The target was an IrrE N-terminal-like domain-containing protein from Bifidobacterium: MNELLMEASRWARVAEHQLPSGYEGFYAPGLDLIVLDSRLTDVQRRCVLAHEISHARHRDSGCRCDRWAERRADIEAAAMLISPLEFAYAEAVYEGNTLGMARELNVLPWAIEAFRERLHDDPSLVVQ

The starting design was a 63-residue minibinder: SYTFEEQVLIIEGASFSKGGIDKETWEKVKKNAKNEEELYELLKKVSPELGEVFLELYRAFFQ

Folding the sequences together gives this model.
Amino acid sequence: MNELLMEASRWARVAEHQLPSGYEGFYAPGLDLIVLDSRLTDVQRRCVLAHEISHARHRDSGCRCDRWAERRADIEAAAMLISPLEFAYAEAVYEGNTLGMARELNVLPWAIEAFRERLHDDPSLVVQ
Amino acid sequence: SYTFEEQVLIIEGASFSKGGIDKETWEKVKKNAKNEEELYELLKKVSPELGEVFLELYRAFFQ
Repeated sequence: MNELLMEASRWARVAEHQLPSGYEGFYAPGLDLIVLDSRLTDVQRRCVLAHEISHARHRDSGCRCDRWAERRADIEAAAMLISPLEFAYAEAVYEGNTLGMARELNVLPWAIEAFRERLHDDPSLVVQ
Repeated sequence: SYTFEEQVLIIEGASFSKGGIDKETWEKVKKNAKNEEELYELLKKVSPELGEVFLELYRAFFQ
């Protein structure tokens, strides 16, 4: 968590607020501000923060309809949260079971799937 | 304690990230909202969800 907050501070300030249902966090480019829901669990907070750091790094002002920017944010979040060595270890131990891998690596399941997307985009990252 | 201008910018970020409203609609809201009360009422009309974001930010910071 401290490493993510240090990375976030290069691009934006981070604030926590109680957000309505359906909102976990967002990036406000006009203030260089990342807002996180104050009720997130520790695992949720790590994953949501990493996703919003991607938007801050790119200064994304795009509507949520920008599926490319959202996919990039998930893949970059996974890269912040998981190393190729960590992924390979968890995959071997849990035989590719996403839920087991997510628990082992202390991330949400979508981050595991995003890392798989990352490996698909760049197979040179596969650890043999 | 956000200023009104800061609140506008925060809501703009929320509108881009979550089921947001189109740019033209947002520009009309921004142009016509002169204060917090008007912003809330206009947001409720165009997006009940954004109205909820505003209300939560208001409650969390100004109570």

The site combined the target's strand residues H17, F26 and L33 with its loops carrying L19 to Y23, G30 and L31, and S61 to C63. In the binder's helix 1, E6, L9 and I10 lay against target L31, I10, A14 and S17 against target F26, and F16 against target G62 and C63. From helix 4, F61 met target H17. None of these binders was made or tested; all structures and binding effects are predictions. Below, residues belong to the binder unless assigned to the target.

E6->W/F61->S came out far behind the starting design in the prediction. E6 had rested on target L31 and F61 on target H17, but the variant could not be placed reliably. Either added bulk at 6 or lost nonpolar surface at 61 could have been responsible.

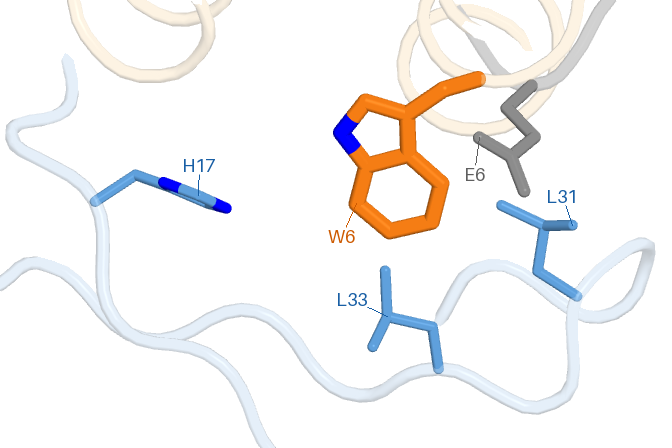
E6->W, overlaid on the earlier pose, with the old side chain gray, the new one orange and target H17, L31 and L33 blue. Here and below, any dashes link polar atoms that lie close in one sampled model; only those that persist from model to model count as bonds in the text.

S17->Q/F61->I improved predicted binding and became the working design. Where S17 had touched target F26, the longer Q17 reached target Y23 and hydrogen-bonded to the backbone of target G25. I61 kept the contact with target H17 and added target L19, though K18 lost its hold on target G22. Either change could have supplied the gain.

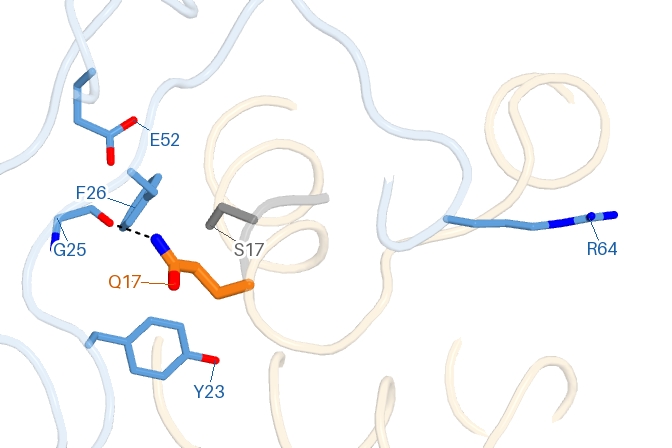
S17->Q with target Y23, G25 and F26.

Y2->A/E56->L was predicted to be severely damaging and was dropped. Y2, in the opening loop, had hydrogen-bonded to target H17, and E56 in helix 4 had leaned on target P20. Alanine cannot make that side-chain bond, but without a dependable pose, neither change could be singled out.

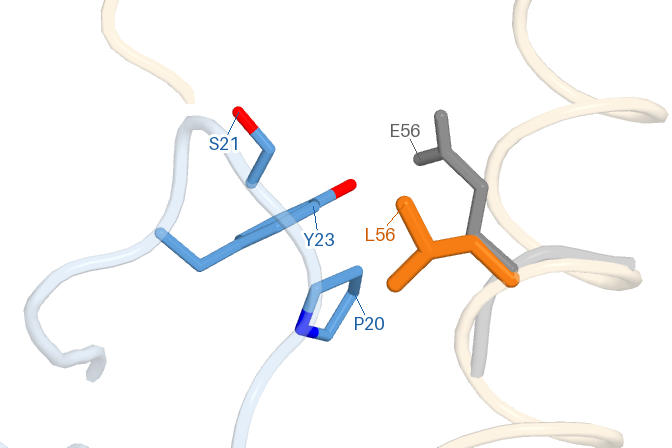
E56->L, overlaid on the earlier pose, with target P20, S21 and Y23.

G13->Y alone had a strongly negative predicted effect. This helix 1 glycine had skimmed target F26 through P29, and the variant found no convincing placement. The helix probably passed too close to the target here to accommodate a ring.

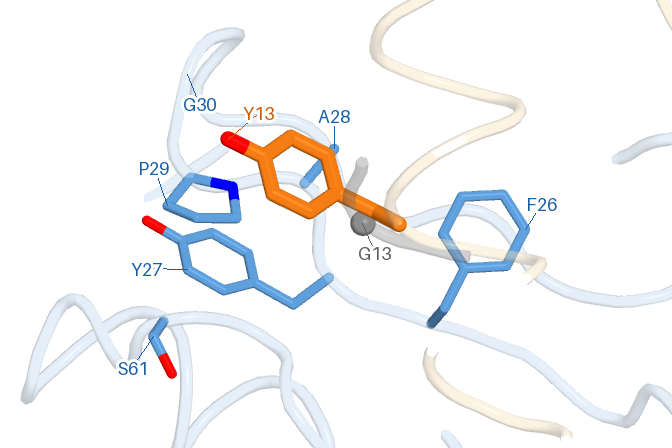
G13->Y with target F26, Y27, A28 and P29.

F16->W left predicted binding about unchanged, so F16 stayed. Phenylalanine had touched target P29, S61 and G62. Tryptophan met target G62, R64, D66 and E70, hydrogen-bonding to that glutamate. Such bonds can yield little because both partners must give up water.

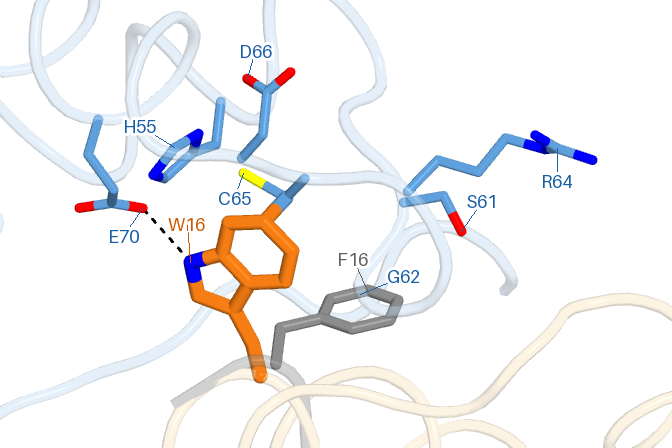
F16->W with target G62, R64, D66 and E70.

S15->L came out ahead in the prediction and was kept. The helix 1 serine had made no lasting contact, and leucine only brushed target Y23. Nearby, backbone hydrogen bonds formed from A14 to target Y23 and from F16 to target R64, while other contacts, including Y2's bond to target H17, lapsed. Leucine favors helices more than serine does, so the benefit may have been indirect.

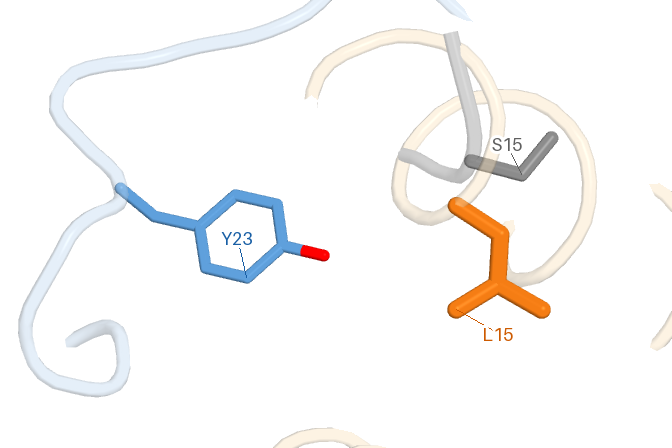
S15->L beside target Y23.

E6->L/L57->R was a far poorer predicted binder than the working design. E6 had contacted target L31, and L57 in helix 4 had covered target P20 and Y23; no reliable pose remained. A charge against those rings may have been costly, although the loss of E6 could also have mattered.

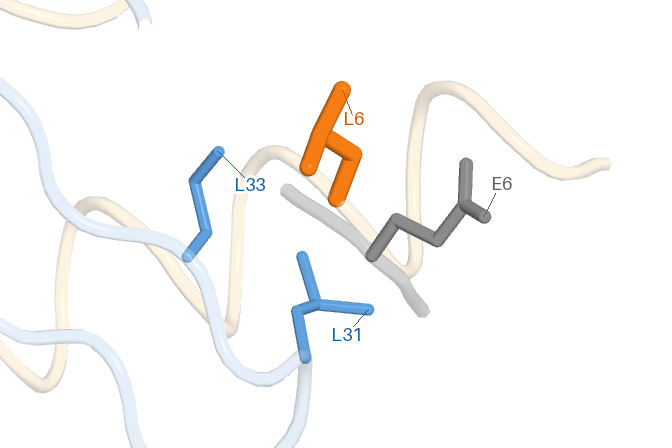
E6->L, overlaid on the earlier pose, with target L31 and L33.

Y2->T/K18->Q reduced predicted binding. Y2 had grazed target H17 and L33, whereas threonine made no consistent contact. Q18 preserved lysine's contacts with target G22 and Y23 and added a backbone hydrogen bond to target R64. The cost may have lain elsewhere, as A14 lost its bond to target Y23 and I61 its contact with target L19.

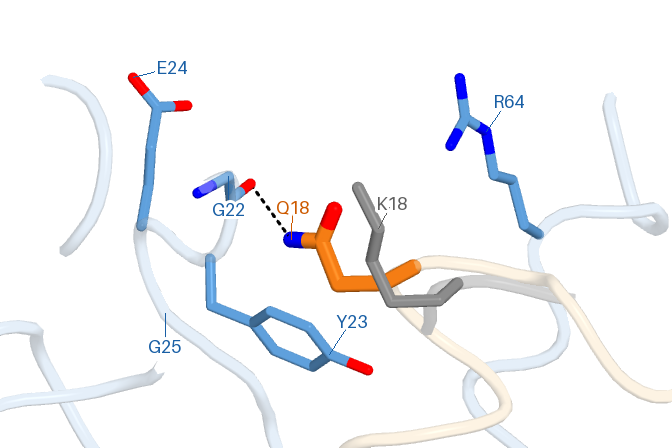
K18->Q with target G22, Y23 and R64.

For K23->N/I61->T, the predicted effect was negative. N23 in helix 2 bonded to the backbone of target C63, where lysine had had no regular partner. T61, however, retained only target H17, giving up target L19 and F26. A smaller, more polar side chain plausibly suited that hydrophobic patch less well.

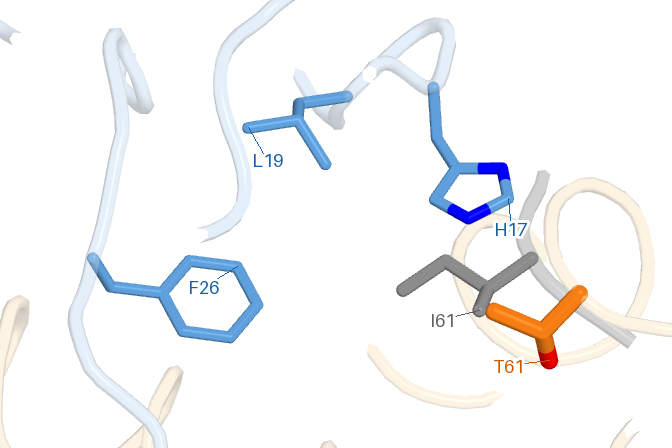
I61->T with target H17, L19 and F26.

E6->Y/K18->L fell far behind in the prediction. Y6 still lay on target L31 and L18 on target Y23, but leucine could not reproduce lysine's hydrogen bond to the backbone of target G22. That loss, the removal of two charged side chains, or both may have contributed.

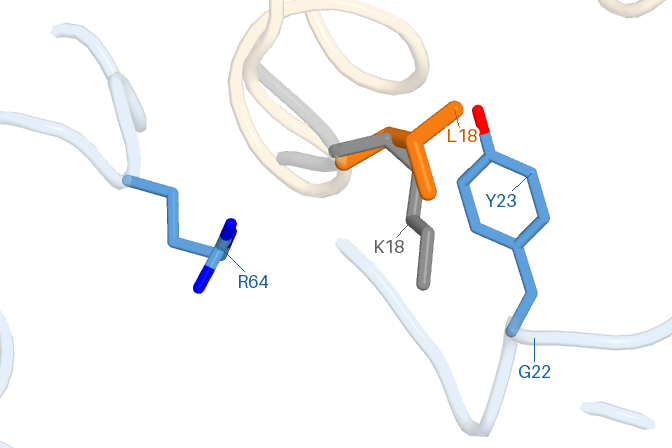
K18->L with target G22, Y23 and R64.

A60->G was predicted to be advantageous and joined the working design. Near the end of helix 4, a backbone hydrogen bond to target H17 gave way to glancing contact with target H17 and Q18. Y2 regained its bond to target H17, K23 met target C63, and F16 traded its bond to target R64 for contact with target G62. Glycine's flexibility may have let the binder settle differently.

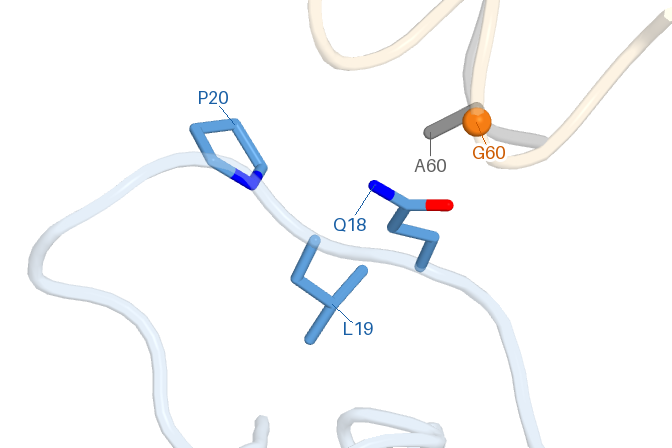
A60->G with target Q18, L19 and P20.

Q17->S/G20->L gave a better predicted binder, and both changes were carried forward. Q17 had by then rested on target F26; the restored serine only lightly touched target Y23 and F26. In the loop after helix 1, L20 just reached target Y23, where glycine had made no stable contact. These faint contacts did not explain the gain.

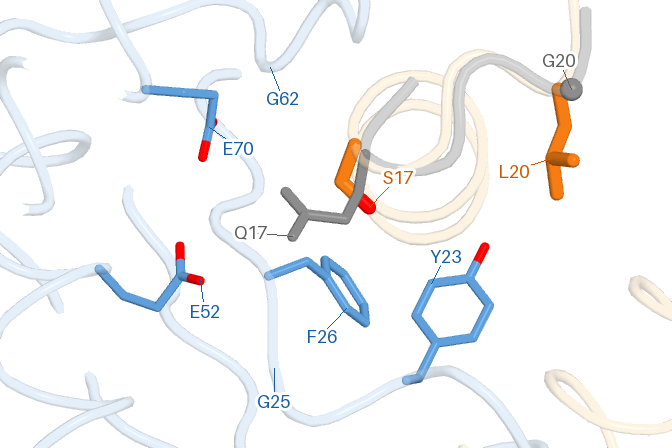
Q17->S/G20->L with target Y23, G25 and F26.

With A14->E/G19->W, predicted binding was sharply reduced. A14 had nestled against target Y23 and F26, while G19 in the loop had no settled contact. The variant had no trustworthy pose. Glutamate may have been too large and charged for that aromatic surface, or tryptophan may have distorted the loop.

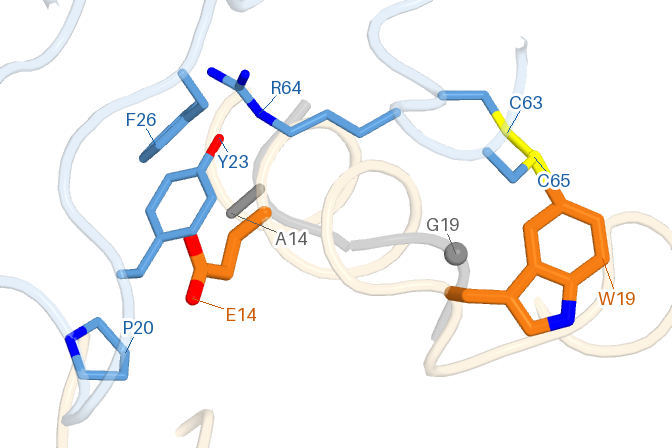
A14->E/G19->W with target P20, Y23, F26 and C63 to C65.

I61->L was predicted to be tolerated, with no clear gain, and I61 remained. Both isomers contacted target H17 and L19, and L57 additionally met target Y23 in the variant. The patch seemed indifferent to where the side chain branched.

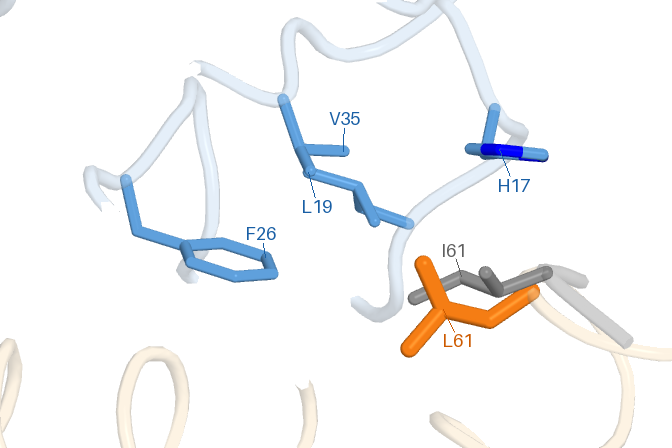
I61->L with target H17, L19, F26 and V35.

I61->K had a large negative predicted effect. Lysine left target H17 and L19 and merely grazed target Q18, while F62 moved onto target H17. As a lone change, it supported the inference that position 61 needed nonpolar character.

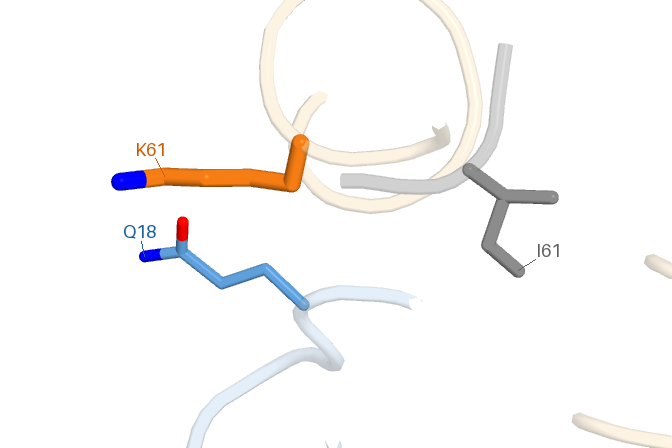
I61->K near target Q18, with the old binder overlaid on the new pose.

L20->F/L57->M came out roughly level in the prediction and was not adopted. F20 sat more fully on target Y23 than leucine had, and M57 added target F26 to the existing contact with target P20. More hydrophobic contact did not automatically help.

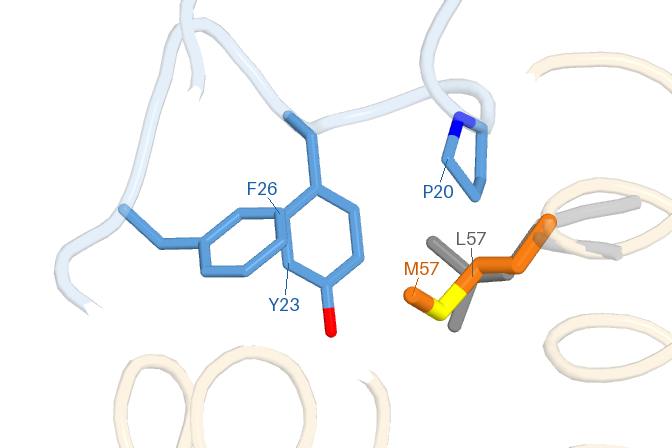
L57->M with target P20, Y23 and F26.

I10->W/F16->D was predicted to be highly damaging. W10 kept isoleucine's contacts with target F26, L31 and L33 and spread onto target H17, L19 and V35, while I61 lost target L19. D16 hydrogen-bonded to the backbone of target G62 and C63, where phenylalanine had lain on target G62. Tryptophan may have crowded I61, or burying aspartate may have cost more than its bonds repaid.

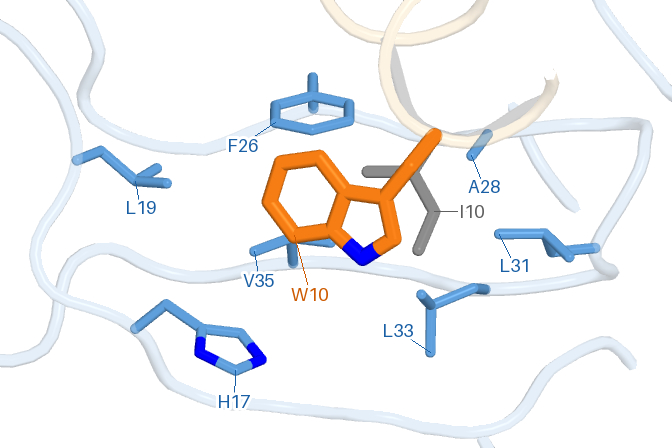
I10->W with target H17, L19, F26, L31, L33 and V35.

After I10->T, predicted binding was essentially unchanged, and the working design kept I10. Threonine held target F26 but let go of target L31 and L33, suggesting that those two contacts were dispensable at this position.

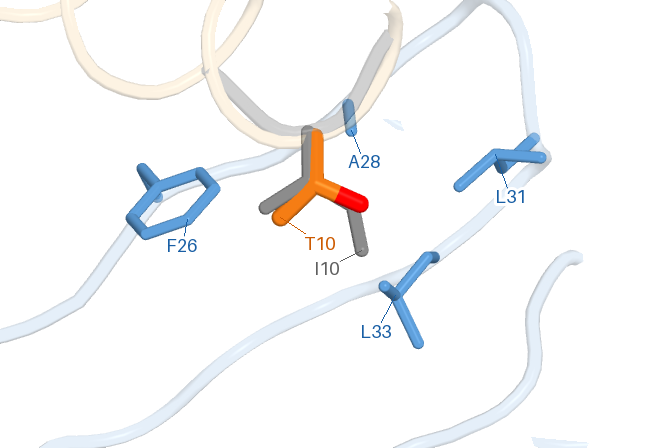
I10->T with target F26, A28, L31 and L33.

The best design overall, a far better predicted binder than the start, carried S15->L/G20->L/A60->G/F61->I: SYTFEEQVLIIEGALFSKGLIDKETWEKVKKNAKNEEELYELLKKVSPELGEVFLELYRGIFQ

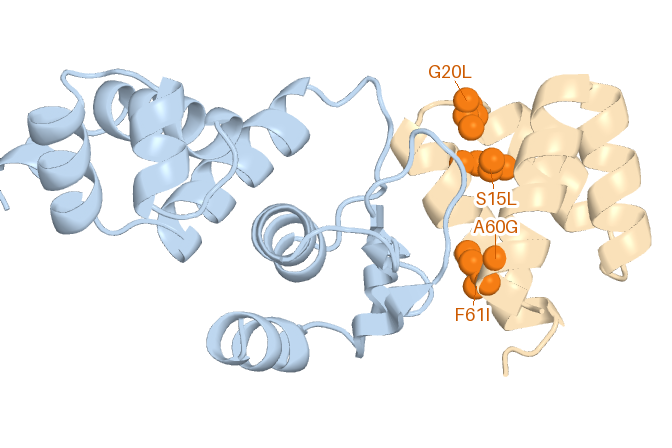
The final complex, with the target pale blue, the binder pale orange and side chains that differ from the start as orange spheres.

Taken together, the predictions favored a binder with helix 1 across target Y23, F26 and L31, and helix 4 against target H17, L19 and P20. The clearest preferences were isoleucine or leucine over lysine at 61, and glycine over tyrosine at 13. Position 10 accepted isoleucine or threonine, and position 16 either phenylalanine or tryptophan. Leucine at 15 and glycine at 60 were favored despite little direct contact, as was L20 together with S17.

Paired changes argued, less directly, for keeping Y2 by target H17, E6 on target L31, a small A14 against target Y23 and F26, K18 bonded to target G22, and E56 and a nonpolar residue at 57 on target P20. The predictions discouraged new charges against the target's nonpolar patches and bulk where helix 1 lay closest, and they did not reliably reward extra contacts.